# Mutating a nanobody against a DUF1492 domain-containing protein

The target is a DUF1492 domain-containing protein from Bacillales.

Target sequence: MNWLKGYWELEEEIATSEKKLKQLQGDPSIQILESFIEEKKNTKTELVELVSTFKWLGNVILKLKYIDGMTLENIAAHLGFSASYIYKKHAELMNTMKGEVN

Starting nanobody, numbered sequentially: QVQLQESGGGLVQAGGSLRLSCAVSGSVSSINIIDWYRQAPGKQRELVASLLKTGITNYADSVKGRFTITRDNAKNTVYLQMNSLKPEDTAVYYCHAFEVDDDNDGTEYHYWGQGTQVTVSS

Structure prediction before any mutation:
């Protein structure tokens, strides 16, 4: 199962719903939206307990690649992983981000 | 297999210091990351500090400048030095290890210790 895809989907859903909540003014459906947000936050909490190491590592790889401009081979050496693993992990991160756009 | 045993928890006054130890045994040379997590009652487990085998560290914002993660390779032990402790640091602290098995298509393994209680009194 792709835990990172599920996590980013929940993050986006919460952020979108919270933005919508701030736009509502006097709407009777506010309680329903608040309950939906709370439920999604609880689900996110359970996922974070299971996958938090993956989020941190993925974020470091993306920063080193796209902010610091490192090659994936140099990232692997820098972090102490095989190049093969870093190529695979980077591909997984890109596919998760692509799936979120769809 | 990798086994992790935490120690060094206890009761300490606010402003005090404590050093946690995580003794690592088994196939230790394959471990890529050793971290500390903590979980307060009724809260989710959160990452506190990470140490990569290359020496790179990362810290949660809430502990930066107060906590330090280090390693003694001769003893296969990772330490969490906790200074300027606050009541908010009260939690069970868990050692965690992350390993990638390159011989098995990059399979990822997670190992957890049983935890050590840290209680910070005001």
């Amino acid at each position: 199962m792709n835990w990172l895809k599920g996590y980013w989907e929940l993050e986006e859903e919460i952020a979108t719903s919270e933005k919508k909540l701030k736009q509502l003014q006097g709407d009777p459906s506010i309680q329903i939206l608040e309950s939906f947000i709370e439920e999604k936050k609880n689900t996110k909490t359970e996922l974070v307990e299971l996958v938090s190491t993956f989020k941190w590592l993925g974020n470091v790889i993306l920063k080193l690649k796209y902010i610091d401009g490192m090659t994936l081979e140099n990232i692997a050496a820098h972090l102490g992983f095989s190049a093969s693993y870093i190529y695979k992990k980077h591909a997984e991160l890109m596919n998760t981000m692509k799936g979120e756009v769809n | 297999q990798v086994q992790l045993q935490e120690s060094g928890g206890g009761l300490v006054q606010a402003g005090g210091s404590l050093r946690l130890s995580c003794a690592v045994s088994g196939s230790v040379s394959s471990i890529n990351i050793i971290d500390w997590y903590r979980q307060a009652p009724g809260k989710q487990r959160e990452l506190v500090a990470s140490l990569l085998k290359t020496g790179i560290t990362n810290y949660a914002d809430s502990v930066k400048g107060r906590f330090t993660i280090t390693r003694d390779n001769a003893k296969n032990t990772v330490y969490l030095q906790m200074n300027s402790l606050k009541p908010e640091d009260t939690a069970v602290y868990y050692c965690h290890a992350f390993e990638v098995d390159d011989d098995n298509d990059g399979t990822e393994y997670h190992y957890w210790g049983q935890g050590t209680q840290v209680t910070v009194s005001s």

Every structure and every effect on binding described here is a computed prediction, not a measurement.

## Leucine 52 to phenylalanine, glycine 106 to methionine

The model says Phe52 and Met106 together strengthen the interface. The binder shifts, and position 52 in CDR2 trades target Trp56 for Leu57 and Phe81 while keeping Leu79. In CDR3, Met106 lies against target Ser84, Tyr85 and Lys88, a surface glycine hardly reached. Both mutations plausibly bury more nonpolar surface, and this candidate becomes the incumbent, the best design so far.

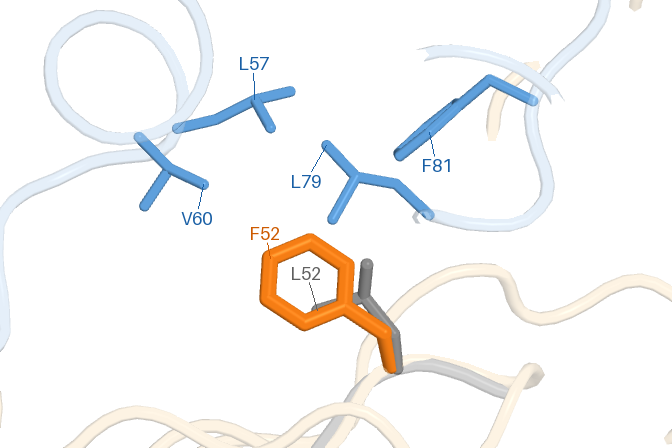
Leucine 52 (gray, overlaid on the new pose) to phenylalanine (orange), with target Leu57, Val60, Leu79 and Phe81 (blue). Dashes in these pictures mark polar contacts in a single prediction; only those that persist from model to model count as bonds in the text.

## Serine 50 to asparagine, threonine 54 to arginine, phenylalanine 98 to glycine

Should the binder carry Asn50, Arg54 and Gly98, its predicted affinity falls sharply. In a shifted pose, Asn50 only grazes the target, and position 54 hydrogen-bonds to the target backbone at Ala77 instead of His78. Glycine removes the ring that covered target Leu57 and Phe81, probably leaving a gap. The incumbent stays.

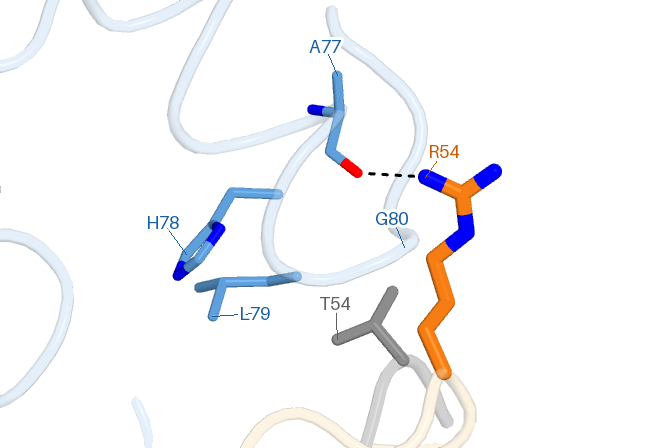
Threonine 54 to arginine, with target Ala77, His78, Leu79 and Gly80.

## Phenylalanine 52 to isoleucine, phenylalanine 98 to leucine

Versus the incumbent, the candidate with Ile52 and Leu98 is predicted to bind about equally well. Both positions release target Leu57 and Phe81, leaving Ile52 on target Leu79 and Leu98 on target Phe54. A shift may compensate: binder Ile33 reaches target Leu57, and binder Asp35 and Tyr37 gain hydrogen bonds. Neither mutation is kept.

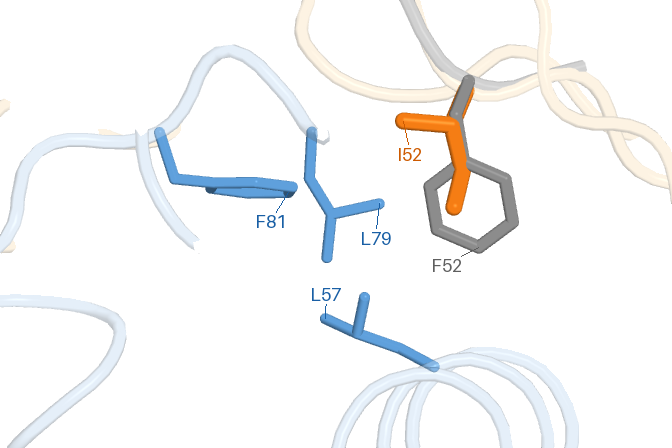
Phenylalanine 52 to isoleucine, overlaid in the new pose, with target Leu57, Leu79 and Phe81.

## Tyrosine 59 to phenylalanine, valine 100 to methionine

Introducing Phe59 and Met100 weakens predicted binding. Phe59 merely brushes target Trp56, while Met100 meets target Phe81 and Tyr85 just as valine did. These contacts do not explain the loss, and the pair is dropped.

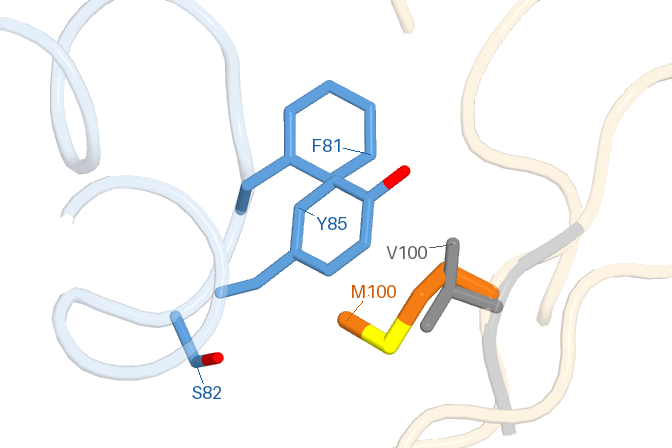
Valine 100 to methionine, overlaid in the new pose, with target Phe81, Ser82 and Tyr85.

## Phenylalanine 52 to arginine, valine 100 to leucine

The model says Arg52 with Leu100 greatly weakens the interface. The binder cannot be placed reliably, so its new contacts are unknown. Burying a charge among target Leu57, Leu79 and Phe81 is a likely cost, though Leu100 may contribute. The incumbent stands.

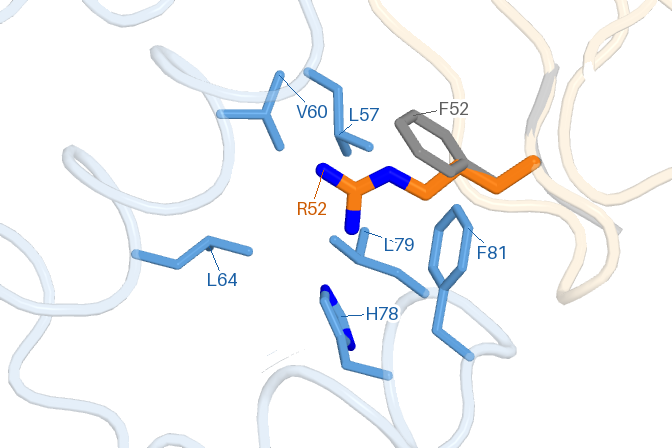
Phenylalanine 52 to arginine, laid onto the earlier pose, near target Leu57, Val60, Leu79 and Phe81.

## Isoleucine 56 to valine, glutamate 99 to threonine

Should the binder carry Val56 and Thr99, its affinity is expected to rise. Valine rests against target His78 as isoleucine did, and neither residue at 99 holds a lasting contact, so the contacts leave the gain unexplained. Both mutations join the incumbent.

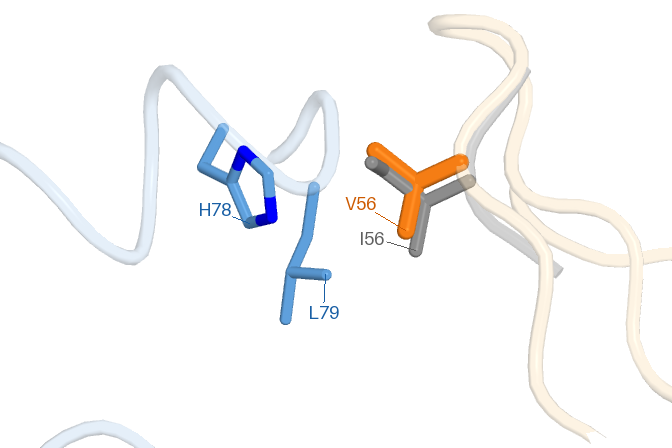
Isoleucine 56 to valine, with target His78 and Leu79.

## Phenylalanine 52 to leucine, phenylalanine 98 to leucine

Versus the incumbent, the double leucine candidate binds far worse in the model. Phe52 spanned target Leu57, Val60, Leu79 and Phe81, whereas Leu52 reaches Trp56 and Leu79. Position 98 abandons target Trp56, Leu57, Phe81 and Tyr85 for Phe54. Hydrogen bonds gained in the shifted pose apparently cannot replace this aromatic packing, and both rings stay.

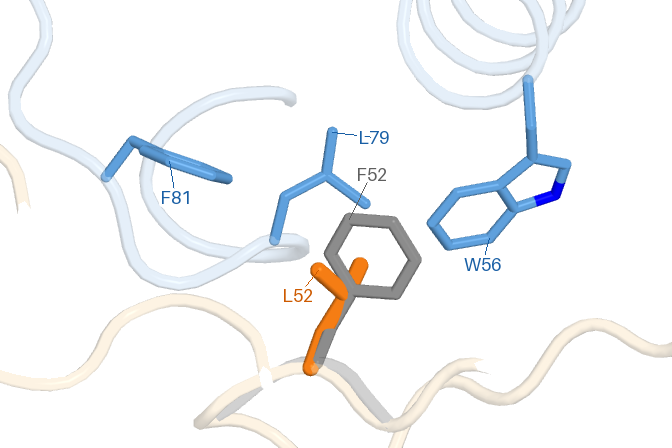
Phenylalanine 52 to leucine, overlaid in the new pose, with target Trp56, Leu79 and Phe81.

## Phenylalanine 52 to leucine, valine 56 to isoleucine, methionine 106 to aspartate

Combining Leu52, Ile56 and Asp106 greatly weakens predicted binding. The pose moves and position 52 again loses target Leu57, Val60 and Phe81, while Ile56 keeps target His78. Asp106 hydrogen-bonds to target Ser84 but loses Lys88, despite their opposite charges. Reduced nonpolar packing at 52 or 106 could be responsible. The incumbent is unchanged.

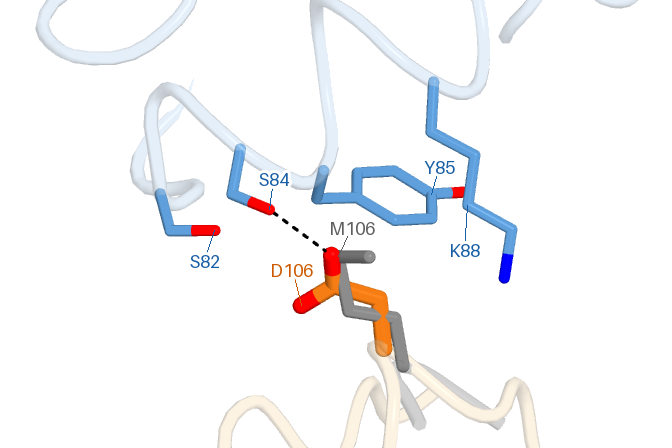
Methionine 106 to aspartate, with target Ser82, Ser84, Tyr85 and Lys88.

## Phenylalanine 98 to leucine, aspartate 102 to glutamate

The model says Leu98 with Glu102 weakens the interface. Leucine retains target Phe81 but gives up Trp56, Leu57 and Tyr85. Glutamate preserves the hydrogen bond to target Ser82, making the lost ring the likelier cause. Neither mutation is carried forward.

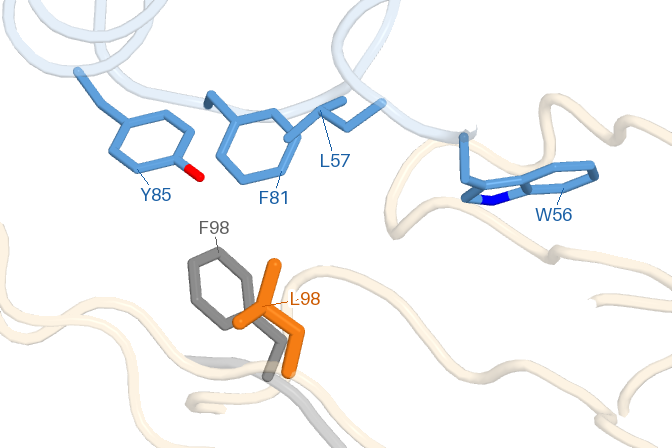
Phenylalanine 98 to leucine, with target Trp56, Leu57, Phe81 and Tyr85.

## Valine 28 to isoleucine, isoleucine 33 to methionine, lysine 53 to arginine

Should the binder carry Ile28, Met33 and Arg53, its predicted affinity rises. Position 28 still makes no stable contact, 33 loosens its hold on target Trp56 and leaves Phe81, and 53 eases off target Gly80. The benefit may come from the accompanying shift: binder Tyr37 and Ser50 hydrogen-bond to target Thr53 and Trp56 respectively, and binder Gln44 meets target Val48. This candidate becomes the incumbent.

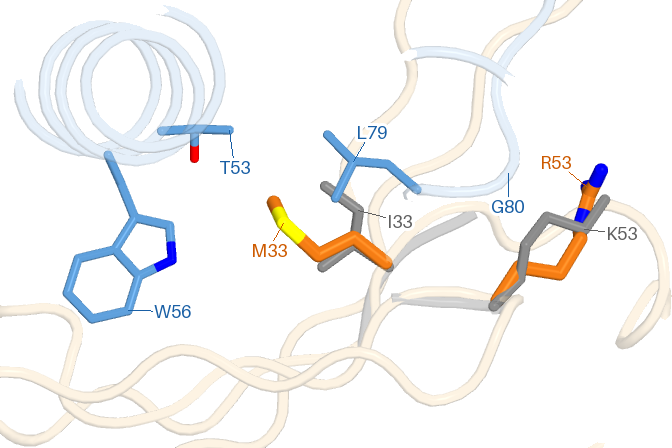
Isoleucine 33 to methionine and lysine 53 to arginine, overlaid in the new pose, with target Thr53, Trp56, Leu79 and Gly80.

## Serine 50 to asparagine, phenylalanine 52 to tryptophan

Versus the incumbent, the candidate with Asn50 and Trp52 is predicted to bind far worse. Tryptophan touches the same residues as phenylalanine, but Asn50 loses serine's hydrogen bond to target Trp56, and binder Tyr37 loses its bond to target Thr53. Either larger side chain might disturb a close fit, and both are discarded.

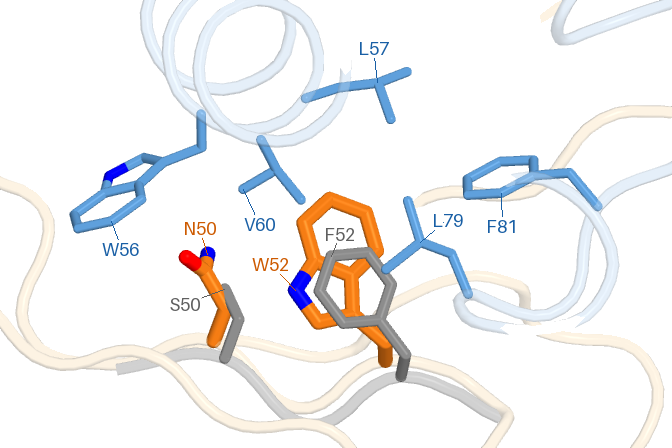
Phenylalanine 52 to tryptophan and serine 50 to asparagine, with target Trp56, Leu57, Val60, Leu79 and Phe81.

## Phenylalanine 52 to proline, arginine 53 to glycine, valine 100 to tyrosine

Together, Pro52, Gly53 and Tyr100 severely weaken predicted binding. No trustworthy arrangement of the complex emerges. Proline removes the ring that covered the target's hydrophobic patch and, beside a flexible glycine, may reshape CDR2. The incumbent remains.

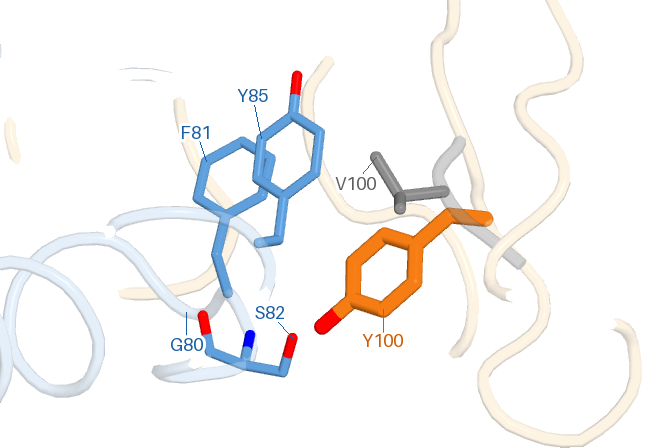
Valine 100 to tyrosine, laid onto the earlier pose, with target Gly80, Phe81, Ser82 and Tyr85.

## Valine 56 to isoleucine, aspartate 102 to glutamate

The model says Ile56 and Glu102 leave the interface about as strong as before. Position 56 still lies against target His78 and Leu79, and 102 still hydrogen-bonds to target Ser82. Each site seems to tolerate an extra carbon, but the incumbent is retained.

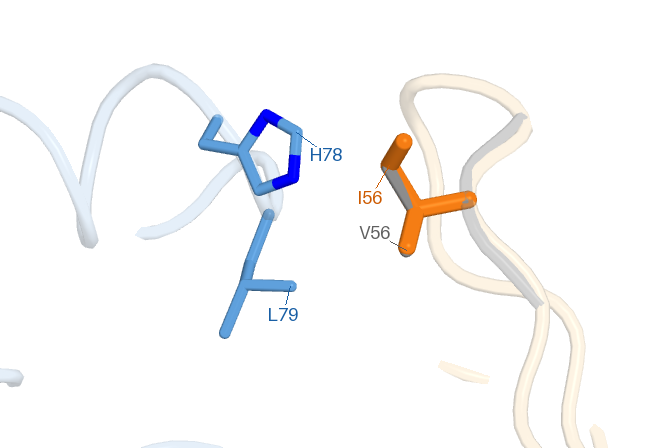
Valine 56 to isoleucine, with target His78 and Leu79.

## Methionine 33 to isoleucine, phenylalanine 52 to isoleucine, phenylalanine 98 to leucine

Should the binder carry Ile33, Ile52 and Leu98, its computed affinity falls steeply. Ile33 settles against target Thr53, Leu57 and Phe81, but Ile52 keeps only target Leu79, Leu98 moves to target Phe54, and binder Ser50 loses its hydrogen bond. The third candidate held level with these same residues, perhaps because it faced a weaker incumbent. None is adopted.

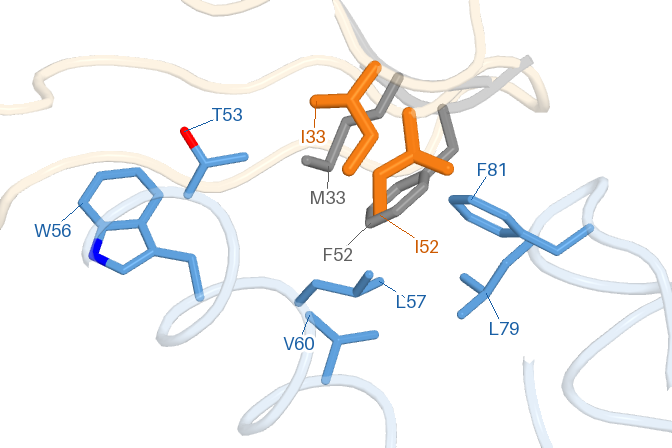
Phenylalanine 52 to isoleucine and methionine 33 to isoleucine, near target Thr53, Leu57, Leu79 and Phe81.

## Phenylalanine 52 to serine, aspartate 102 to proline

Versus the incumbent, the candidate with Ser52 and Pro102 is expected to bind far worse. Serine hydrogen-bonds to the backbone of target Leu79 but loses Leu57, Val60 and Phe81. Proline forfeits the bond to target Ser82. Both losses may matter, and the incumbent holds.

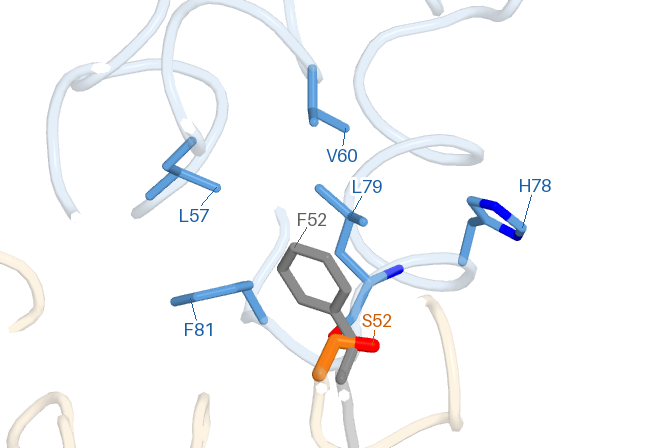
Phenylalanine 52 to serine, with target Leu57, Val60, His78, Leu79 and Phe81.

## Arginine 53 to alanine, valine 100 to tyrosine

Introducing Ala53 and Tyr100 weakens modelled binding. Alanine, like arginine, only skims the target. Tyrosine keeps target Phe81 and Tyr85 and adds hydrogen bonding to Ser82, yet binder Asn32 loses its bond to the backbone of target Gly80. Extra bulk at 100 may unsettle neighbouring contacts, although alanine could share the blame. Neither is kept.

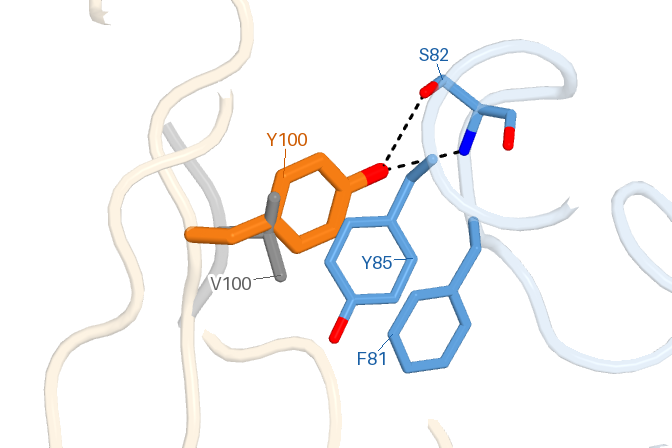
Valine 100 to tyrosine, with target Phe81, Ser82 and Tyr85.

## What this target wants from a binder

The best design carries valine 28 to isoleucine, isoleucine 33 to methionine, leucine 52 to phenylalanine, lysine 53 to arginine, isoleucine 56 to valine, glutamate 99 to threonine and glycine 106 to methionine. It is predicted to bind far better than the start, with a confidently modelled interface.

Final sequence: QVQLQESGGGLVQAGGSLRLSCAVSGSISSINMIDWYRQAPGKQRELVASLFRTGVTNYADSVKGRFTITRDNAKNTVYLQMNSLKPEDTAVYYCHAFTVDDDNDMTEYHYWGQGTQVTVSS

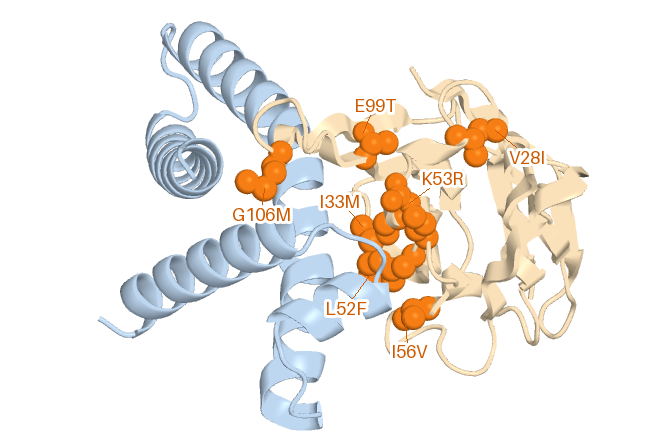
The final complex, with the target pale blue, the binder pale orange and mutated side chains as orange spheres.

Because the mutations come in groups, preferences at single positions are inferences. The predictions favor phenylalanine at binder position 52, against target Leu57, Val60, Leu79 and Phe81, and at 98, against target Thr53, Phe81 and Tyr85. Around these rings they favor nonpolar side chains: compact valine at 100, valine or isoleucine at 56, and methionine at 106 along target Ser84, Tyr85 and Lys88.

The favored design also holds polar contacts: binder Asn32, Tyr37 and Ser50 hydrogen-bond to target Gly80, Thr53 and Trp56 respectively, and an acidic residue at 102 to target Ser82. Binder Arg45 and Glu108 form salt bridges with target Glu49 and Lys89.

The predictions disfavor candidates that shrink Phe98, enlarge Ser50 or Val100, or replace Phe52 with a smaller, larger or charged residue. Only one such candidate holds level, in a shifted pose, and new hydrogen bonds otherwise fail to make up for lost aromatic packing.